# Nanobody changes against an enterobacterial surface composition regulator

The target was the surface composition regulator from Enterobacterales.

Target sequence: MGEAELMALKNFDFLARSFARMRAQGHKVDVAAITGNMTDAQRAWFCERFQRYCEQAQCAREQEKKLAAQQNSKVQGSSELEEESA

Starting nanobody, numbered sequentially: QVQLVESGGGLAQAGGSLRLSCAASGRTSGIKIMAWFRQPPGKEREFVAAGIWSIDATYYADSVKGRFTISRDNAKNTVYLQMNSLKPEDTAVYYCAASGTYLITDPGAYAYWGQGTQVTVSS

Predicted structure:
Amino acid sequence: MGEAELMALKNFDFLARSFARMRAQGHKVDVAAITGNMTDAQRAWFCERFQRYCEQAQCAREQEKKLAAQQNSKVQGSSELEEESA
Amino acid sequence: QVQLVESGGGLAQAGGSLRLSCAASGRTSGIKIMAWFRQPPGKEREFVAAGIWSIDATYYADSVKGRFTISRDNAKNTVYLQMNSLKPEDTAVYYCAASGTYLITDPGAYAYWGQGTQVTVSS
């Protein structure tokens, strides 16, 4: 494993984390634009890491929605947050 | 069509500080990354720090983490490099660079370069 390869992986891991955070905040993320200058191997590595970070962020968001829905259910019996309201 | 002009270089003592500025002009709308590279005497140009302002992110070479800080003004036309705890090995010509790609550490991915500013750190 060479230093140049390790540096590139750190670069791509940083991008994957940063753009996953942006997507979790509701911004559109154009993966083709991000990866347009990467090799096929680099793009595959980036996309796999990006998917993992997006899944982690989605799990955190869904936990927040559940807590918000629990707080709101007494006031109006809300089901608009996809949480059960029965 | 992007012009970059560095300033703020000079002589510093070890342990001291300097602040570099990079003024960008021209058509900057396609720029994804603005970065600092440096070329020590007799060595190849190496990555120092980068800002990816559309996602509010900064990235640093391990050798400068905790000592150098990259930032920008609100107008996004000037990038700064605050260099603290300077060491003799920080002696180099410092270059501002801009890229339309996300290949942060590869100097070949940067289409626009300033003329460079000398930083000399004495022991």
């Amino acid at each position: 494993m060479g230093e140049a390869e390790l540096m590139a992986l750190k670069n791509f891991d940083f991008l994957a984390r940063s753009f996953a955070r942006m997507r979790a905040q509701g911004h559109k993320v154009d993966v083709a634009a991000i990866t347009g200058n990467m090799t096929d191997a680099q793009r595959a590595w980036f996309c796999e890491r990006f998917q993992r970070y997006c899944e982690q962020a989605q799990c955190a968001r869904e936990q927040e929605k559940k807590l918000a829905a629990q707080q709101n259910s007494k006031v109006q019996g809300s089901s608009e947050l996809e949480e059960e309201s029965a | 069509q992007v012009q970059l002009v560095e300033s703020g270089g000079g002589l510093a003592q070890a342990g001291g500080s300097l602040r570099l500025s990079c003024a960008a002009s021209g058509r900057t709308s396609g720029i994804k990354i603005m970065a600092w590279f440096r070329q020590p005497p007799g060595k190849e140009r190496e990555f120092v720090a980068a800002g990816i302002w559309s996602i509010d992110a900064t990235y640093y070479a391990d050798s400068v983490k905790g000592r150098f800080t990259i930032s920008r003004d609100n107008a996004k036309n000037t990038v700064y490099l605050q260099m603290n705890s300077l060491k003799p090995e920080d002696t180099a010509v410092y270059y501002c660079a801009a890229s339309g790609t996300y290949l942060i550490t590869d100097p070949g991915a940067y289409a626009y370069w300033g003329q460079g500013t000398q930083v000399t750190v004495s022991s």

All structures and binding outcomes here were computed, and none was checked by experiment.

## CDR3 and CDR2 along the target's helices

Y102H+L103D was predicted to bind far more weakly than the starting nanobody. In CDR3, Tyr102 had rested against the target's Leu15, Phe19 and Ile34, and Leu103 against its Phe12 and Asn37. The mutant could not be placed reliably on the target. A more polar ring and a carboxylate probably suited this largely hydrophobic surface poorly, though their effects could not be separated.

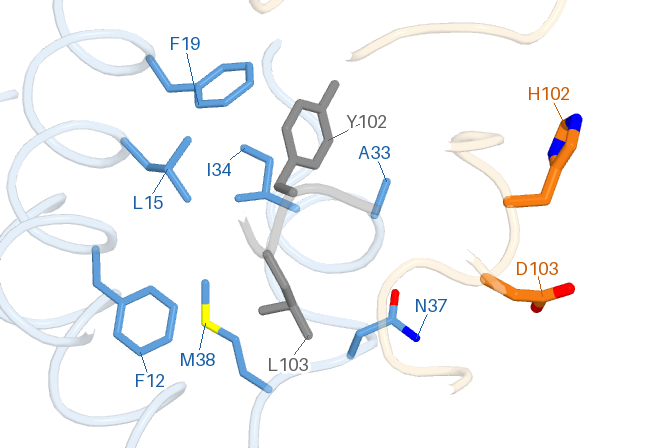
Y102H+L103D laid onto the earlier design's pose near target Phe12, Leu15, Phe19, Ile34 and Asn37, with old side chains gray, new ones orange and target residues blue. The close-ups each come from a single predicted structure, whose polar contacts are dashed; the discussion ignores those that don't recur across predictions.

With I55M+A57D, predicted affinity increased. In CDR2, Met55 kept isoleucine's contacts with target Phe19 and Met22 and also reached Ser18. Ala57 had touched only target Phe14, whereas Asp57 added a hydrogen bond to Ser18 and a salt bridge with Arg21, partners well suited to a carboxylate. The binder's Ile52 also met target Phe14, and its Tyr59 met Lys10. The pair became the running best.

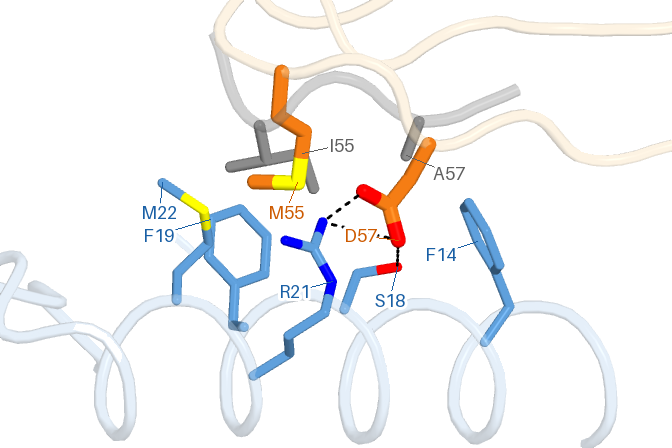
I55M+A57D beside target Phe14, Ser18, Phe19, Arg21 and Met22.

Y59L+T105F was expected to help, and both changes were carried forward. Leu59 in CDR2 stayed on target Phe14 but gave up tyrosine's contact with Lys10. In CDR3, Thr105 had reached only target Met7, while Phe105 spread across Met7, Lys10 and Asn11. Broader nonpolar coverage may have offset losses nearby, where the binder's Leu103 left target Phe12 and its Ile104 left Leu15. Neither change was tested alone.

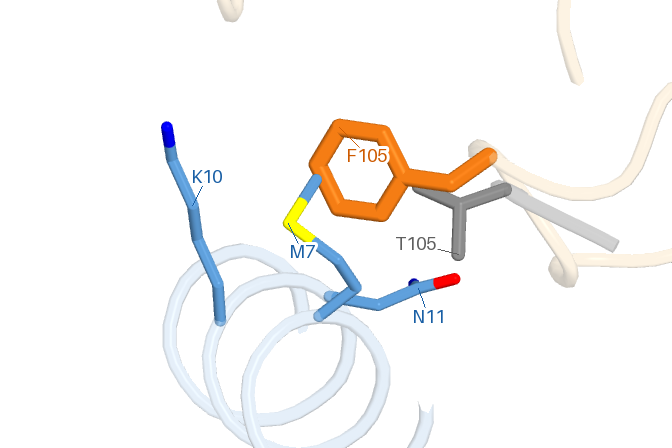
T105F beside target Met7, Lys10 and Asn11.

## CDR3 around the target's Asn37 and Phe19

Predicted binding was weaker for L59T+L103W than for the running best. Thr59 still touched target Phe14, and Trp103 added Ala8 and Phe12 to leucine's contact with the target's loop residue Asn37. These contacts did not explain the decline. Threonine may have offered Phe14 too little nonpolar surface, or the bulky indole may have fitted awkwardly.

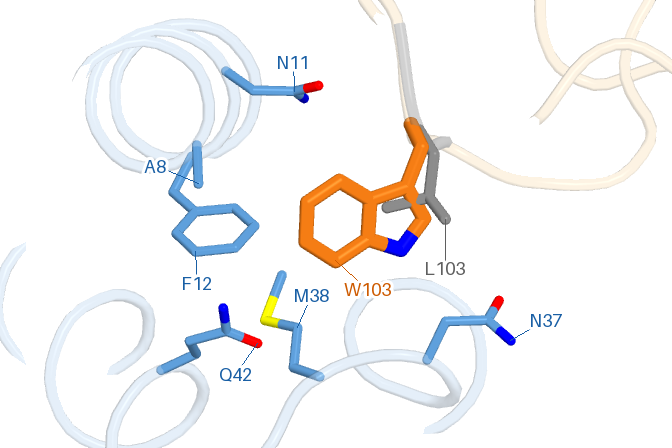
L103W near target Ala8, Phe12, Asn37 and Met38.

G100R+L103F left predicted affinity about the same and was not kept. Position 100 in CDR3 made no lasting contact as glycine or arginine. Phe103 reached target Phe12 and Met38 as well as Asn37, so there was room for a ring, but the wider contact brought no evident benefit.

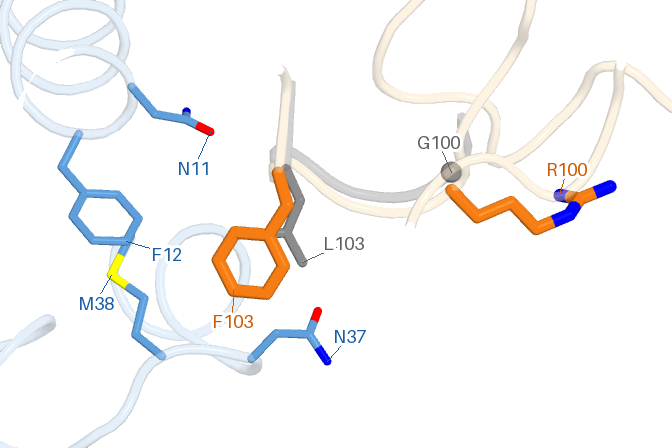
G100R+L103F, with target Asn11, Phe12, Asn37 and Met38 drawn.

D56V+Y102L was expected to be a far weaker binder. Asp56 in CDR2 had only grazed target Arg21. Tyr102 had covered Leu15, Phe19 and Ile34 while its backbone hydrogen-bonded to target Asn11. No dependable binding arrangement emerged for the mutant. Leucine may have been too small to replace the ring, although the valine could also have contributed.

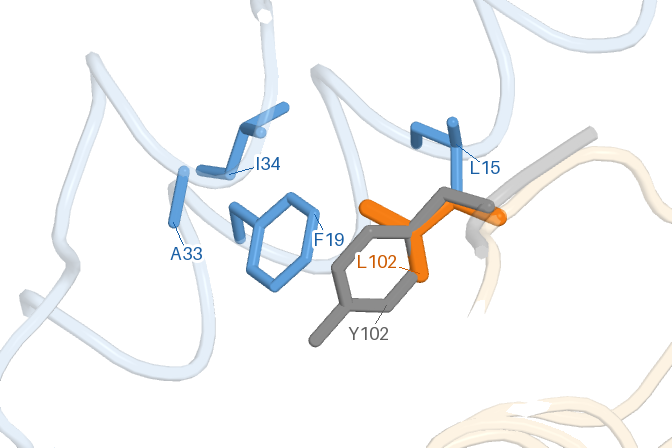
Y102L beside target Leu15, Phe19, Ala33 and Ile34.

## Binder position 55 and the CDR3 loop

M55I+G108S made essentially no difference to predicted binding. Ile55 retained target Ser18 and Met22 but lacked methionine's contact with Phe19. Position 108 in CDR3 had no steady partner before or after. The running best stayed in place.

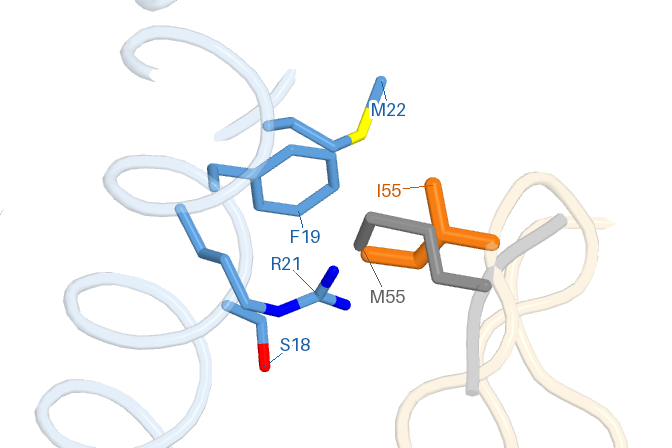
M55I beside target Ser18, Phe19, Arg21 and Met22.

M55I+G100R was also predicted to bind about as tightly as the running best. Ile55 again touched target Ser18 and Met22 without Phe19, and Arg100 found no stable partner. Together, these two mutants suggested that isoleucine and methionine were roughly interchangeable at 55.

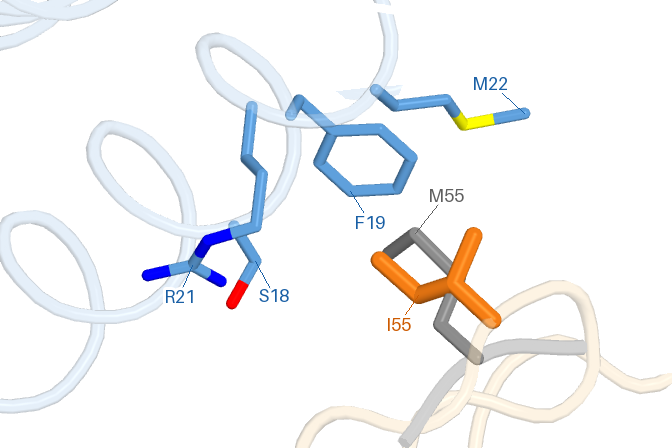
M55I with target Ser18, Phe19, Arg21 and Met22.

For Y102I+F105L, predicted affinity decreased sharply. Both aromatic rings became smaller aliphatic groups, one at the target's Leu15, Phe19 and Ile34 patch and the other at its Met7, Lys10 and Asn11. The mutant's position on the target was too uncertain to assign new contacts. Hydrophobicity alone was apparently insufficient at one or both sites.

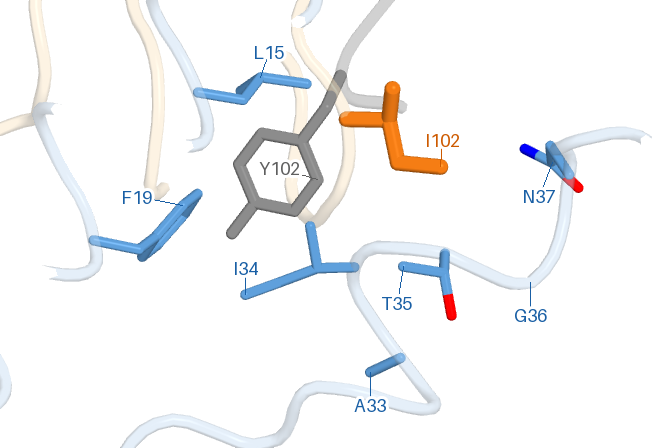
Y102I near target Leu15, Phe19, Ile34 and Asn37.

L103F+G108S was expected neither to help nor to hurt. Phe103 again added target Phe12 and Met38 to leucine's Asn37 contact, while Ser108, like glycine, made no consistent contact. Phenylalanine thus appeared tolerated at 103 with either accompanying change, but Leu103 was retained.

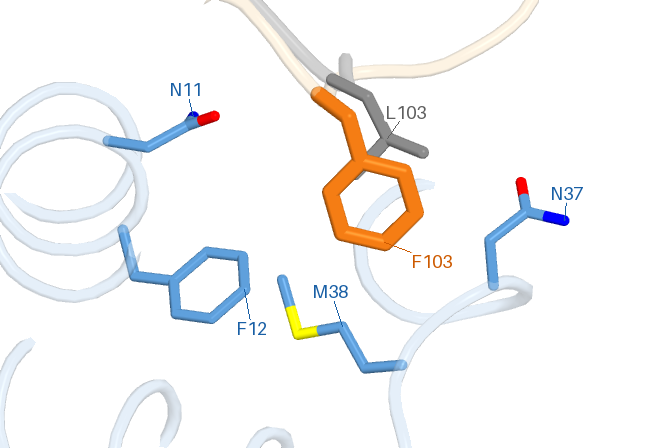
L103F beside target Asn11, Phe12, Asn37 and Met38.

M55L+L59Y was predicted to bind more weakly. Leu55 touched the same target residues as methionine, Ser18, Phe19 and Met22, and the restored Tyr59 remained on Phe14. The unchanged partners offered no explanation. A poorer fit of side-chain shape at either position was possible.

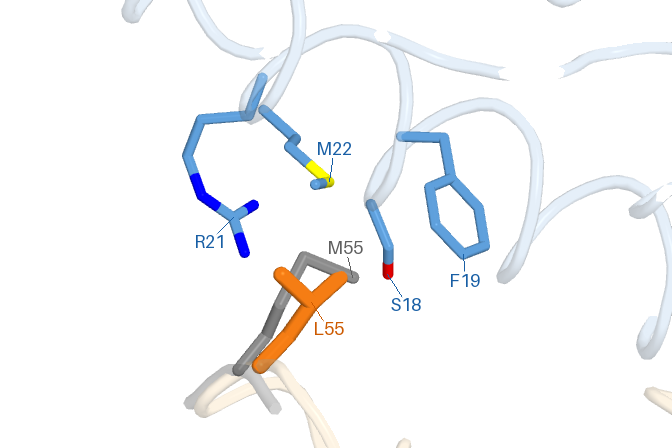
M55L beside target Ser18, Phe19, Arg21 and Met22.

M55T+Y102L was expected to hurt greatly. Thr55 hydrogen-bonded to target Ser18 and still touched Phe19 and Met22. Leu102 preserved tyrosine's backbone bond to Asn11 and its contacts with Leu15, Phe19 and Ile34. Both side chains were smaller, however, and may have covered the same partners less fully. The result fitted a preference for Tyr102 without isolating it.

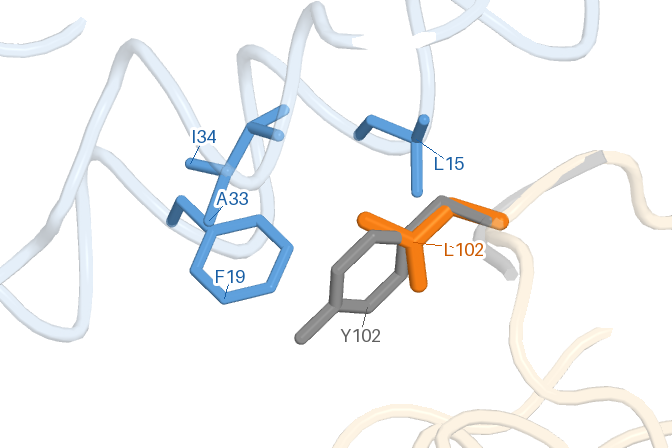
Y102L with target Leu15, Phe19, Ala33 and Ile34.

## CDR2 beside the target's Ser18, Phe19 and Met22

M55I+D56G was predicted to bind more tightly and became the running best. Here Ile55 kept all of methionine's partners, target Ser18, Phe19 and Met22. Gly56 made no steady contact, giving up aspartate's marginal touch on Arg21. The contacts showed no obvious gain. Since M55I had been neutral in other pairings, glycine may have let the loop settle better, but D56G was never tested alone.

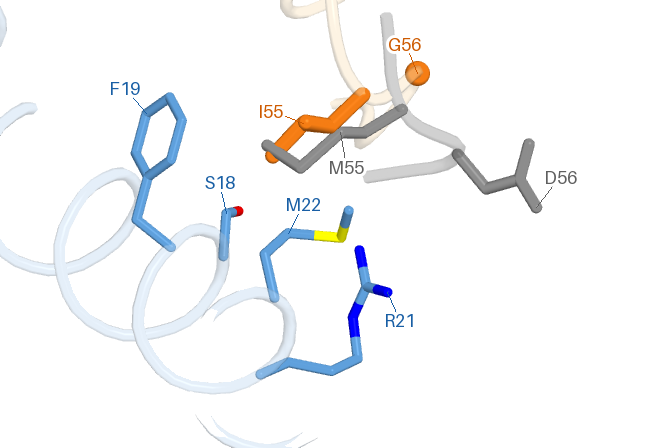
M55I+D56G near target Ser18, Phe19, Arg21 and Met22.

Predicted binding was far weaker with I55L+L103Y. Leu55 retained isoleucine's contacts with target Ser18, Phe19 and Met22. Tyr103 kept Asn37, added Phe12 and hydrogen-bonded to the backbone of target Asn37 and Met38. These additions left the decline unexplained. Leucine at 55 had also appeared in an earlier mutant with weaker predicted binding, so its shape was suspect, though the tyrosine could equally have been responsible.

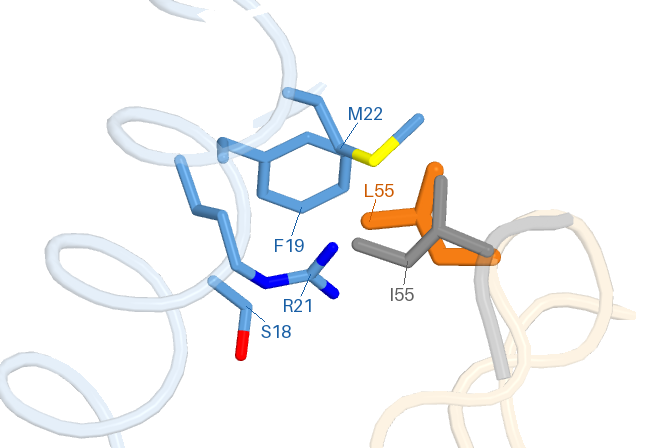
I55L beside target Ser18, Phe19, Arg21 and Met22.

I55V+F105S was expected to be a much weaker binder. Val55 held only target Met22, losing Ser18 and Phe19. Ser105 held only Met7, losing Lys10 and Asn11. The binder's Leu103 regained target Phe12 and its Ile104 regained Leu15, but this apparently could not compensate for shortening both side chains.

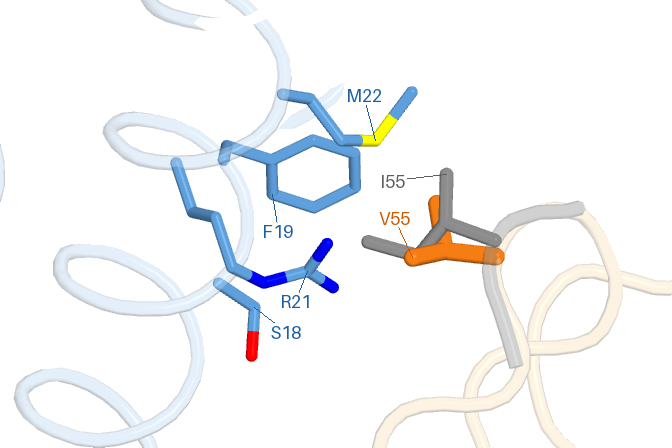
I55V beside target Ser18, Phe19, Arg21 and Met22.

With I55L+Y102R, predicted affinity fell steeply, and the mutant had no trustworthy placement on the target. Ile55 had covered target Ser18, Phe19 and Met22, while Tyr102 had covered Leu15, Phe19 and Ile34. Arginine's charge was probably ill suited to that hydrophobic patch, though Leu55 may have shared the blame.

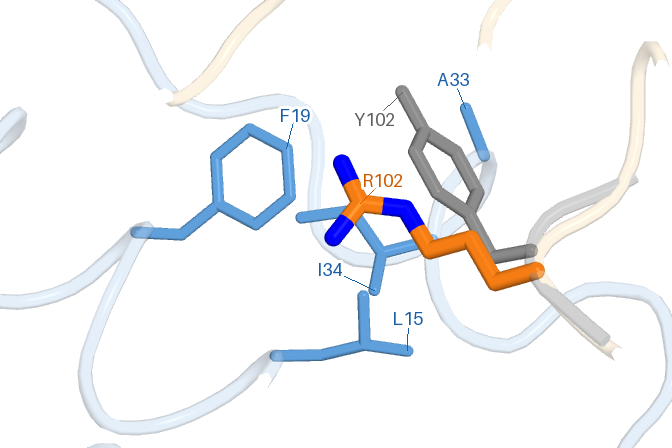
Y102R laid onto the earlier design's pose beside target Leu15, Phe19, Ala33 and Ile34.

## The whole interface

The best design overall carried D56G+A57D+Y59L+T105F, with position 55 back at its original isoleucine. It was predicted to bind far more tightly than the start, and its interface was modelled with confidence.

Best design: QVQLVESGGGLAQAGGSLRLSCAASGRTSGIKIMAWFRQPPGKEREFVAAGIWSIGDTLYADSVKGRFTISRDNAKNTVYLQMNSLKPEDTAVYYCAASGTYLIFDPGAYAYWGQGTQVTVSS

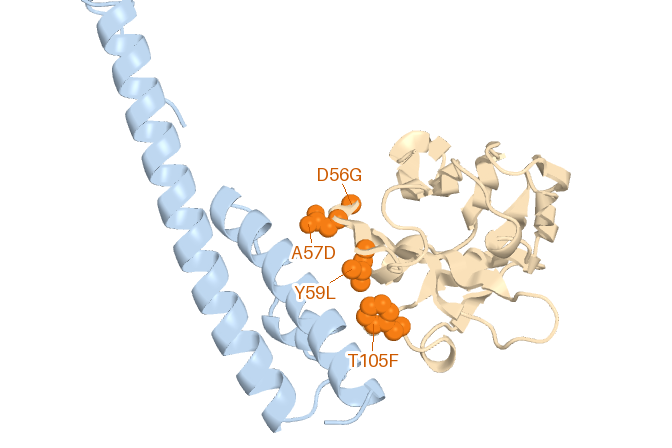
The final complex, with the target pale blue, the binder pale orange and side chains that differ from the start shown as orange spheres.

The predictions favored broad nonpolar coverage of the target's helices. In CDR3, this meant Tyr102 against target Leu15, Phe19 and Ile34, and Phe105 across Met7, Lys10 and Asn11. The backbones of binder Tyr102 and Ile104 hydrogen-bonded to Asn11, while Thr101 and Leu103 met Asn37. Position 103 accepted leucine or phenylalanine.

In CDR2, the predictions favored isoleucine or methionine at 55 against target Ser18, Phe19 and Met22, followed by a flexible Gly56 and by Asp57 paired with target Ser18 and Arg21. The binder's Ile52 and Leu59 joined Ile104 around target Phe14.

Because changes came in pairs, the warnings were provisional. The predictions disfavored every mutant that replaced Tyr102, shrank Phe105, put leucine, valine or threonine at 55, or put aspartate, tryptophan or tyrosine at 103. Side chains added at 100 and 108 showed no benefit, and touching more target residues did not by itself mean stronger predicted binding.